# Redesigning a minibinder against a Rubrivirga VWFA domain-containing protein, change by change

The target is a VWFA domain-containing protein from Rubrivirga.

Target sequence: MSRRIPPVLLAFALLSGCYAVQASSDYYGIDTTLPGETVVFVIDVSGSMEGKQEGTLEDQARGVAAREAGDAVQNTVGGRVGRLLGGQVRGEATKLGGAKRELIPVIRGLDNSTLFTVQTFGDAHDFWRDTPVAAAGNNKSLAMTHVNALDANGGTPILAALERTFGVPGVTTVFLMTDGQPTDASADEIVQRSRQLNRGGVTLHTIGLGPDQDADFLRRLAEANGGTYVDRR

Starting minibinder, the first template: MTRREAFAEAIAEMRRAAERLSPGDRAVFLRALDEYEGALPAVFPEEDDEGSEIVRRDRRFFVKAFFGFYDRFMAALA

Predicted structure:
């Protein structure tokens, strides 16, 4: 009988399973620990992101629950305040709500050596931090509170957003979260222009939100830039 | 009482109330409470000044996110 593994290594193997889950932080086949990387999370906050996130049975159940809870809050509180609070509860069922739920675990799983920031685009283009910061100390918590406070409005200037994204110093990896409905250029123009902008070999992943997303566009955009398309309709 | 202490006390009360949530909801909400608590030193520094523009901006986002979270938390308890 071959003896292969001492008991202490068996214990480490069991802990390594737990540790390996932490280290791999798998997001649809994407390793999001990203040690030594510089990451930009680009979030579409355009008006279409108030649309429903109902691509799965789980998402559809969440949509029903959020609407019913929002209606209950609105009916209980009443008036303008009731409408405001009910609307905030219903926001869990939106594409932006879906984007927040997808993004928060990824930020949480970043390695401490990873530099990151959050970019938004809609009515305006904005950065949580103009220069990426280490995913250490309070920075993860501050980024998560920034993300959780986002509201949707405005147009969808995806080309203009990518121009800013690829200008971020030292960027190596980008996550673009959108419904893929650009208002500033055609899908073909954006794919072509992204390759020209991406002179540094930045990996661009796309996360497509909502049932009405332009999946073909988002897949092509990711593939053209060495990344993965994730379908979150 | 300072603003940091007021938020820390609100978070502590919400942790106690989280025991009434379903196990799945409890885990999600407790993790979020840890994250909001972790931000308190940065958004409400011990020396209670207006702080830099960065701190004031982070504070605005923190306050907005926290009250949205509080509303969702109370709805989950109902």
């Amino acid at each position: 009988m071959s003896r292969r593994i001492p008991p202490v290594l068996l214990a480490f193997a069991l802990l390594s399973g737990c540790y390996a889950v932490q280290a791999s932080s798998d997001y649809y086949g994407i390793d999001t620990t990203l040690p030594g990387e510089t990451v930009v999370f680009v979030i579409d906050v355009s008006g279409s992101m108030e649309g429903k996130q109902e691509g799965t049975l789980e998402d559809q159940a969440r949509g029903v629950a959020a609407r019913e809870a929002g209606d209950a809050v609105q009916n209980t509180v009443g008036g303008r305040v009731g409408r405001l609070l009910g609307g905030q509860v219903r926001g869990e069922a939106t594409k932006l709500g879906g984007a927040k739920r997808e993004l928060i675990p990824v930020i949480r799983g970043l390695d401490n050596s990873t530099l990151f920031t959050v970019q938004t685009f809609g009515d305006a283009h904005d950065f949580w931090r103009d220069t990426p910061v280490a995913a250490a100390g309070n920075n993860k918590s501050l980024a998560m509170t920034h993300v959780n406070a986002l509201d949707a409005n405005g147009g969808t200037p995806i080309l203009a957003a990518l121009e800013r994204t690829f200008g971020v110093p030292g960027v190596t990896t980008v996550f673009l979260m959108t419904d893929g409905q650009p208002t500033d250029a055609s899908a073909d123009e954006i794919v072509q222009r992204s390759r020209q902008l991406n002179r540094g070999g930045v990996t661009l992943h796309t996360i497509g939100l909502g049932p009405d997303q332009d999946a073909d566009f988002l897949r092509r955009l990711a593939e053209a830039n060495g990344g993965t398309y994730v379908d979150r309709r | 009482m300072t603003r940091r202490e007021a938020f820390a006390e609100a978070i502590a009360e919400m942790r106690r109330a989280a025991e009434r949530l379903s196990p799945g909801d409890r885990a999600v909400f407790l993790r979020a409470l840890d994250e909001y608590e972790g931000a308190l030193p940065a958004v409400f520094p011990e020396e209670d000044d207006e702080g830099s523009e960065i701190v004031r901006r982070d504070r605005r986002f923190f306050v907005k996110a926290f009250f949205g979270f509080y509303d969702r938390f109370m709805a989950a308890l109902a």

Every structure here is a computed prediction, and the binding outcomes are derived from scores on those predicted interfaces, not from any measurement.

## 1. F61N

Predicted affinity after F61N stands level with that of the template, so the template stays as it is. F61 sits on the binder's helix 3 and packs against the target's H146 and A149. N61 still packs on both and adds an H-bond to H146, while the pose shifts and the binder's R57 loses its H-bond to the backbone of W128. My reading is that the new polar contact roughly pays for the lost aromatic surface.

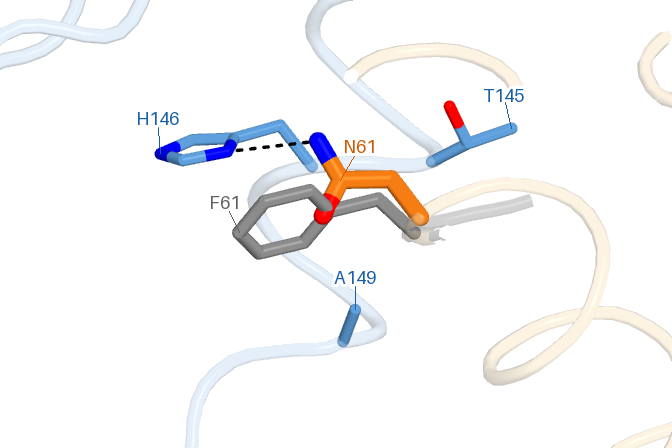
Close-up of F61N, with the old side chain in gray, the new one in orange and the target's T145, H146 and A149 in blue. Dashes in these pictures mark polar contacts in a single prediction; the discussion ignores those that don't recur across predictions.

## 2. V43T and D58S

Modeling suggests that, upon V43T and D58S together, the binder loses a great deal of affinity for the target. The template is unchanged. On helix 3, D58 H-bonds to the target's W128, forms a salt bridge with R129 and packs on L142; V43, on helix 2, only grazes L142. The variant's predicted placement is too uncertain to read new contacts from. Serine has no charge to offer R129, which may matter most, but the pair was never split.

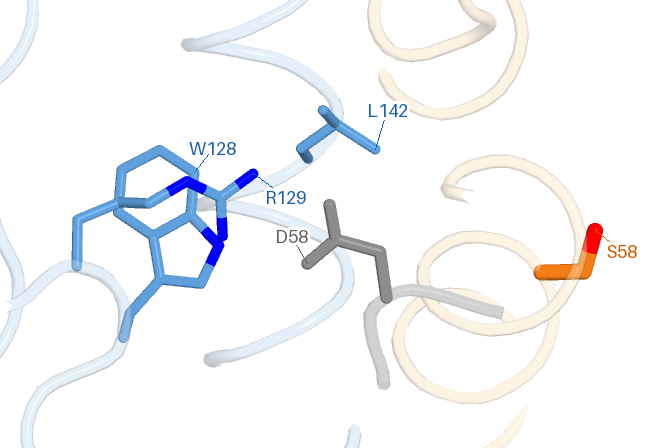
Close-up of D58S laid onto the earlier design's pose, with the target's W128, R129 and L142.

## 3. R31E and A42D

Let's talk about R31E plus A42D. The pair is predicted to hurt binding badly, and the template stays put. Both positions are on helix 2. R31 packs on the target's R108 despite the like charge, and A42 packs on N138 and L142. No trustworthy pose comes back for the variant. A glutamate near R108 looks reasonable on charge alone, so I'd suspect the aspartate, which puts a charge beside the greasy L142. That remains a guess, since the changes came together.

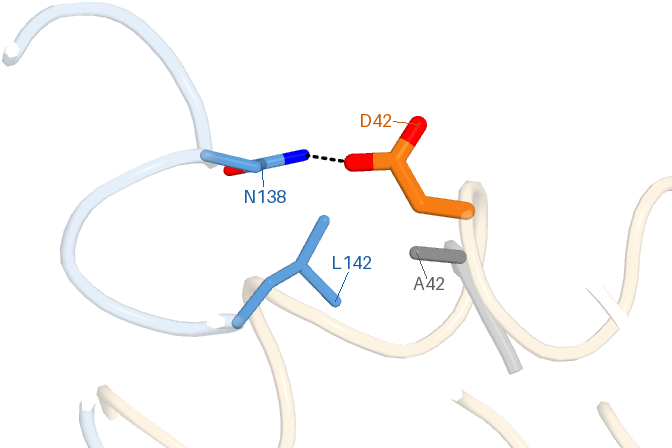
Close-up of A42D, with the target's N138 and L142.

## 4. Y36M and F61Y

Modelled in complex with the target, the Y36M and F61Y variant is seemingly a much weaker binder, so the template doesn't move. Y36, on helix 2, packs on the target's T145, and F61, on helix 3, packs on H146 and A149. The model can't settle on where the variant sits. Methionine gives up the aromatic ring at 36, and tyrosine adds a polar group at 61; either could be the problem, and nothing here separates them.

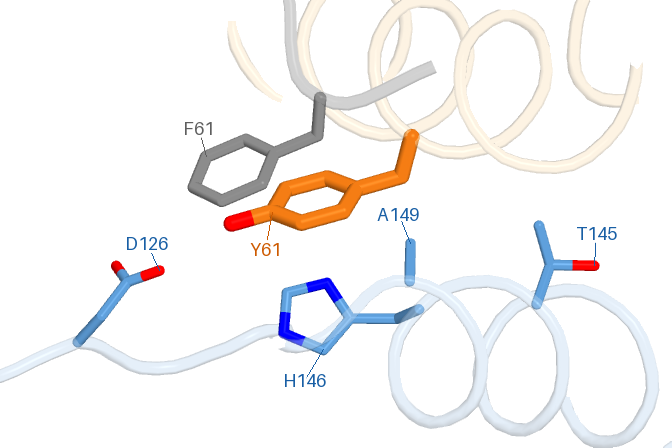
Close-up of F61Y, with the target's D126, T145, H146 and A149.

## 5. E35W and F61L

The E35W and F61L variant should bind the target far less tightly than the template, by prediction, and is dropped. On helix 2, E35 makes a salt bridge with the target's R108, packs on M144, and H-bonds to S141 through its own backbone. The variant's pose is unreliable, so its contacts are unknown. Tryptophan is bulky and can't form that salt bridge, which is a plausible cause, though F61L also trades an aromatic for a smaller side chain.

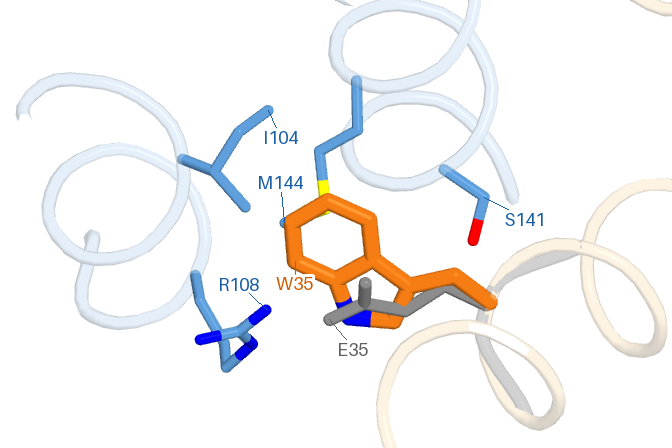
Close-up of E35W laid onto the earlier design's pose, with the target's I104, R108, S141 and M144.

## 6. I54V and D58V

Under the I54V and D58V variant, interaction with the target is predicted to be strongly disfavoured. The template holds. I54, on helix 3, has only a marginal contact with the target's R129, whereas D58 carries the H-bond to W128 and the salt bridge with R129. The prediction gives no dependable pose. Valine can supply neither polar contact, so D58V is the likelier culprit, but I54V came along with it.

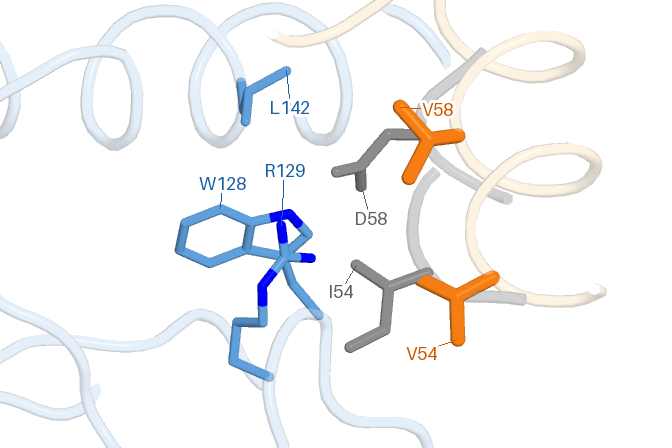
Close-up of D58V and I54V laid onto the earlier design's pose, with the target's W128, R129 and L142.

## 7. Y36R and P41I

Predicted affinity after Y36R and P41I stands far below that of the template, which is kept. Both residues are on helix 2: Y36 packs on the target's T145, and P41 just brushes N138. Again, no clear binding pose emerges. Arginine swaps an aromatic ring for a long charged chain, a poor substitute if T145 needs a packing partner. P41I can't be cleared of blame.

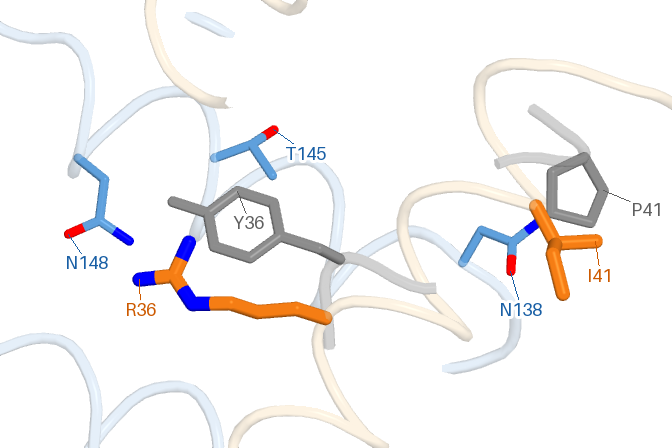
Close-up of Y36R and P41I laid onto the earlier design's pose, with the target's N138, T145 and N148.

## 8. R31W and R72H

Modeling suggests that, upon R31W and R72H, the binder loses affinity for the target, plainly but not drastically. The template stays. This time the pose is readable, though shifted. W31 packs on the target's V21 as well as R108, and the binder's E35 gains an H-bond to S141. On helix 3, R72 had a salt bridge with E92; H72 packs on V89 instead. Losing that charge pairing may outweigh the gains, although the two changes aren't isolated.

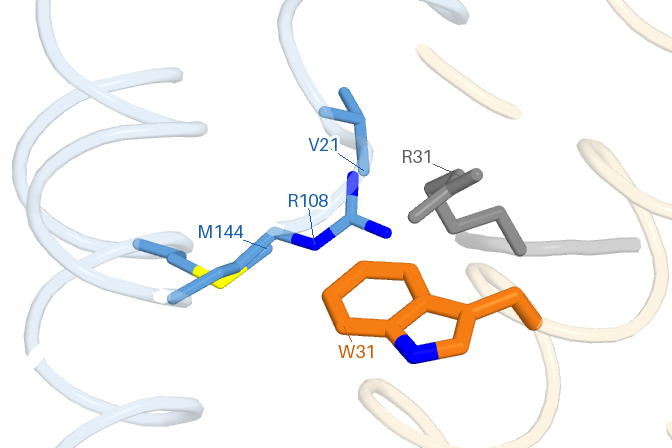
Close-up of R31W, with the target's V21, R108 and M144.

## 9. F62K

Let's talk about F62K. It is predicted to hurt binding severely, so the template is untouched. F62 is on helix 3 and makes only slight contact with the target's T145. The variant has no well-defined pose. That slight contact doesn't explain so large a drop. Perhaps F62 matters within the binder itself, where a charged lysine would be a poor replacement for a greasy ring.

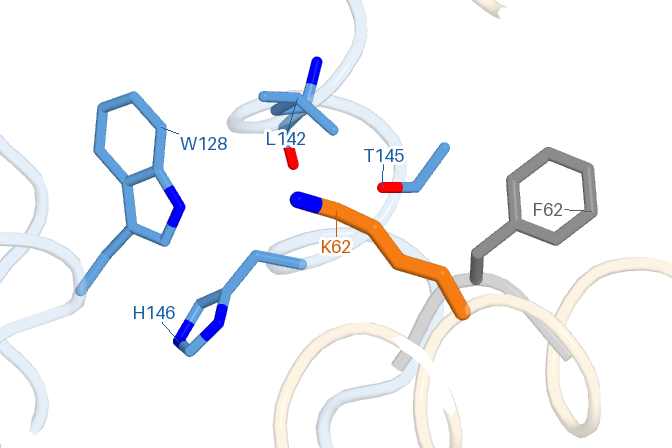
Close-up of F62K laid onto the earlier design's pose, with the target's W128, L142, T145 and H146.

## 10. A65R

Modelled in complex with the target, the A65R variant is seemingly a far weaker binder, and the template remains. A65 is on helix 3, packed against the target's T145, N148 and A149. With arginine there, the prediction no longer places the binder with confidence. The likely reason is size: a small residue fits this close contact, and a long one probably doesn't.

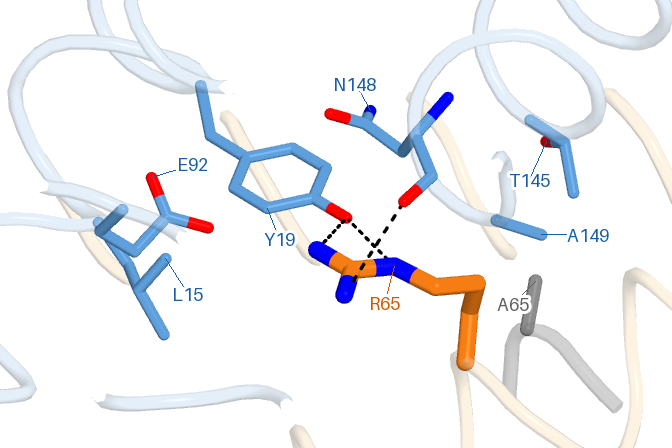
Close-up of A65R, with the target's L15, Y19, E92, T145, N148 and A149.

## 11. R31W and F61L

The R31W and F61L variant should bind the target much less tightly than the template, as the model sees it. The template stands. R31 packs on the target's R108, and F61 on H146 and A149. There is no reliable pose to show what replaces these contacts. Leucine loses the aromatic ring at 61, which may contribute, but the share of each change is unknown.

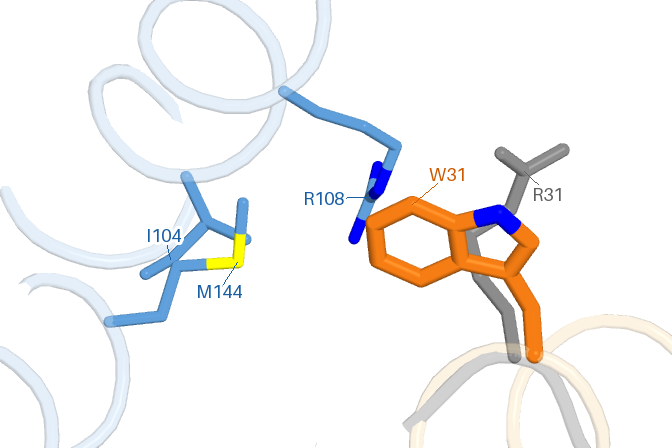
Close-up of R31W laid onto the earlier design's pose, with the target's I104, R108 and M144.

## 12. G68R

Under the G68R variant, interaction with the target is predicted to be favoured, and this variant becomes the new template. G68, on helix 3, has no steady contact with the target. R68 forms a salt bridge with D151, H-bonds to Q88 and to the backbone of N148 and A149, and packs on Q88 and A149, as the pose shifts. It also sits near K100, a like charge. The new polar contacts presumably outweigh that repulsion, and as a single change it earns the credit.

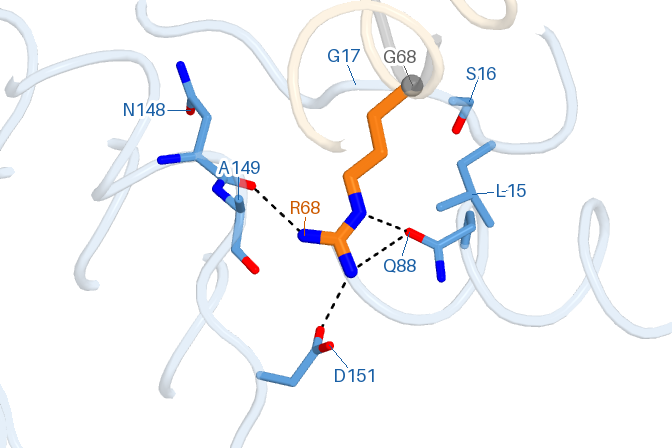
Close-up of G68R, the old binder laid onto the new pose, with the target's L15, S16, G17, Q88, N148, A149 and D151.

## 13. E13D

Predicted affinity after E13D stands level with that of the template, so the G68R design is kept. E13 is on helix 1 and has no steady contact with the target, and neither does D13. The pose shifts, but the charge is the same and the side chain only slightly shorter, so a flat result is unsurprising.

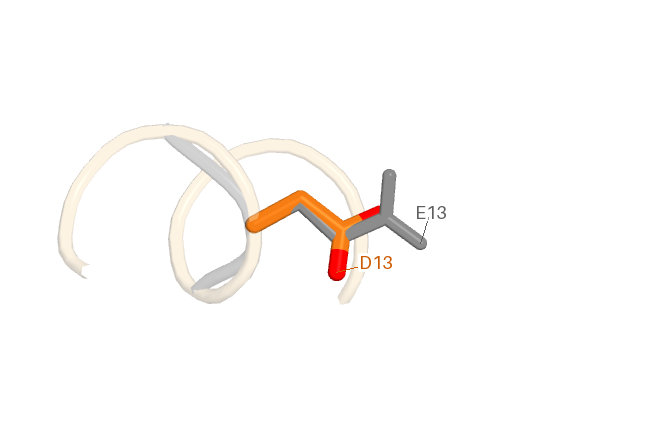
Close-up of E13D, the old binder laid onto the new pose, with no target residue close enough to be drawn.

## 14. F62T

Modeling suggests that, upon F62T, the binder loses most of its affinity for the target. The template doesn't change. This is the helix 3 position that lightly touches the target's T145, and the variant once more lacks a credible pose. Threonine is uncharged, so charge alone can't account for the losses at 62. What lysine and threonine share is the missing aromatic ring.

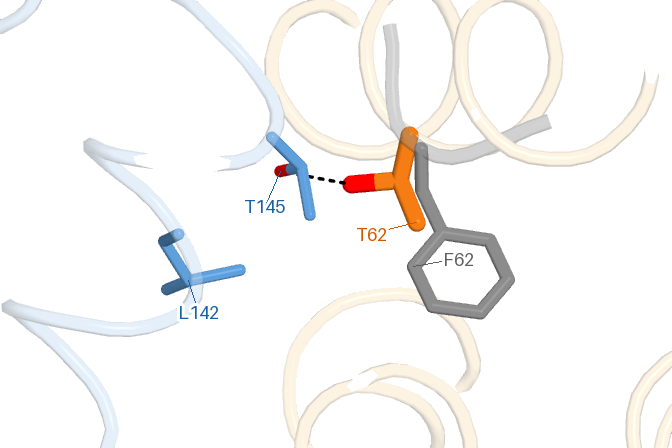
Close-up of F62T, with the target's L142 and T145.

## 15. A42G and A75R

Let's talk about A42G with A75R. The pair is predicted to hurt binding, by a clear but not extreme margin, and the template stays. On helix 2, G42 only skims the target's N138 and L142, where A42 packed on them. On helix 3, R75 gains no more than a faint contact with V89. The pose shifts, and D58 stops packing on L142, as does R72 on E92. Weaker packing overall fits the result, without saying which change is responsible.

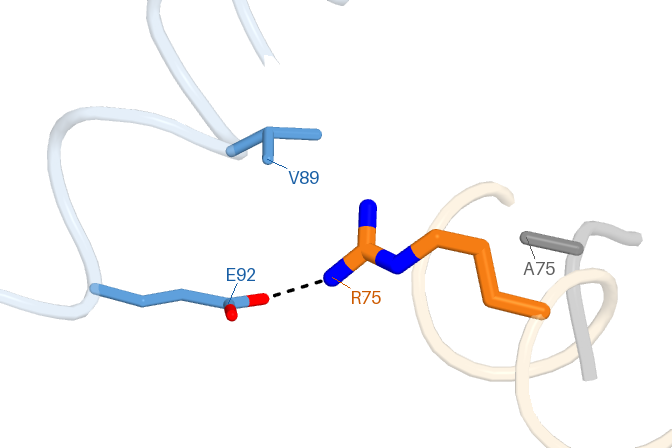
Close-up of A75R, with the target's V89 and E92.

## 16. F29Y and E35D

Modelled in complex with the target, the F29Y and E35D variant is seemingly a stronger binder, and it becomes the template. Both positions are on helix 2. Y29, like F29, has no steady contact with the target. D35 keeps everything E35 had: the salt bridge with R108, the backbone H-bond to S141 and the packing on M144. The pose shifts, and G38 gains a backbone H-bond to N138. That may help, but the contacts explain the gain only partly, and the changes aren't separated.

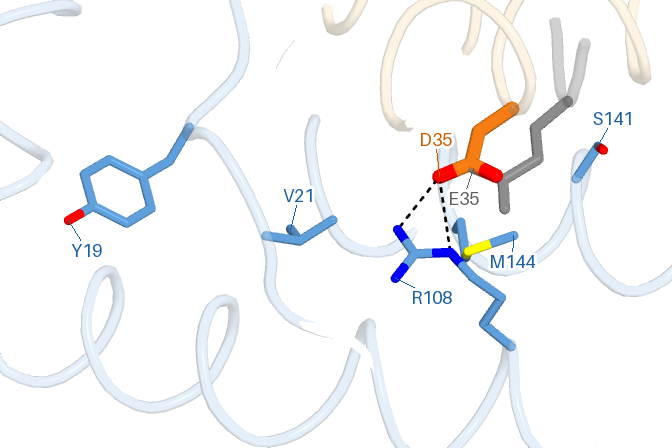
Close-up of E35D, with the target's Y19, V21, R108, S141 and M144.

## 17. R31I and A42G

The R31I and A42G variant should bind the target more tightly than the template, by prediction, and replaces it. I31 still packs on the target's R108 but no longer brings a like charge close to it, which is the simplest explanation. G42 merely skims N138 and L142, as it did beside A75R. Whether A42G helps, or is just tolerated, can't be told from this pair.

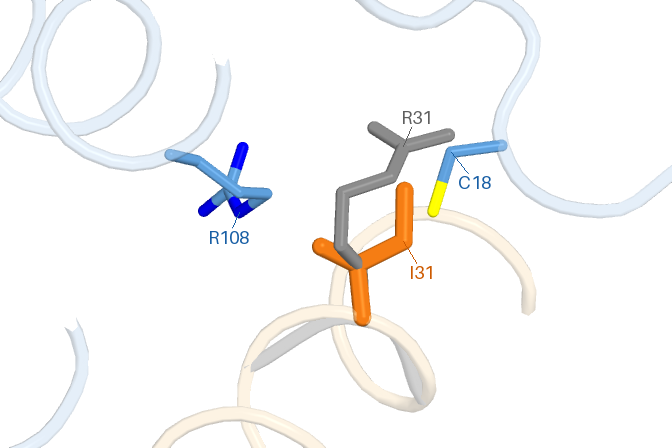
Close-up of R31I, the old binder laid onto the new pose, with the target's C18 and R108.

## Where the design ends up

The overall best is the last variant, which carries F29Y, R31I, E35D, A42G and G68R. It is predicted to bind far better than the starting design, with a confidently modelled interface.

Final sequence: MTRREAFAEAIAEMRRAAERLSPGDRAVYLIALDDYEGALPGVFPEEDDEGSEIVRRDRRFFVKAFFRFYDRFMAALA

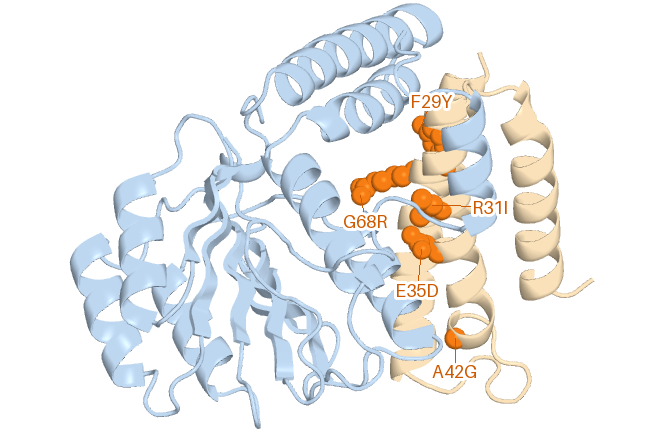
The whole final complex, with the target in pale blue, the binder in pale orange and the side chains that differ from the start as orange spheres.

## What this target wants from a binder

The predictions favor a two-helix interface. On helix 2, they favor an acid at 35 to pair with the target's R108; aspartate and glutamate both do this, while tryptophan appears only in a failing pair. At 31, an uncharged isoleucine beside R108 appears in the best design, but tryptophan didn't rescue either of its pairs. Keep Y36 against T145, since both replacements sit in much weaker variants, and treat 42 as a place for something small, with aspartate a risk.

On helix 3, the polar contacts do much of the work. D58 serves W128 and R129, and both pairs that replaced it are predicted to fail. R68 reaches D151 and nearby backbone, the clearest gain from a single change. R57 with D126, and K64 with D151, were never varied, so keeping them is sensible rather than tested. R72 pairs with E92, and histidine there came with a loss.

Between those polar contacts, the predictions favor a small residue at 65 and an aromatic at 62, both backed by single changes. Position 61 is less strict: asparagine is tolerated, while leucine and tyrosine appear only in failing pairs. Above all, avoid bulk where the helix sits close, and avoid giving up a charge that already has a partner.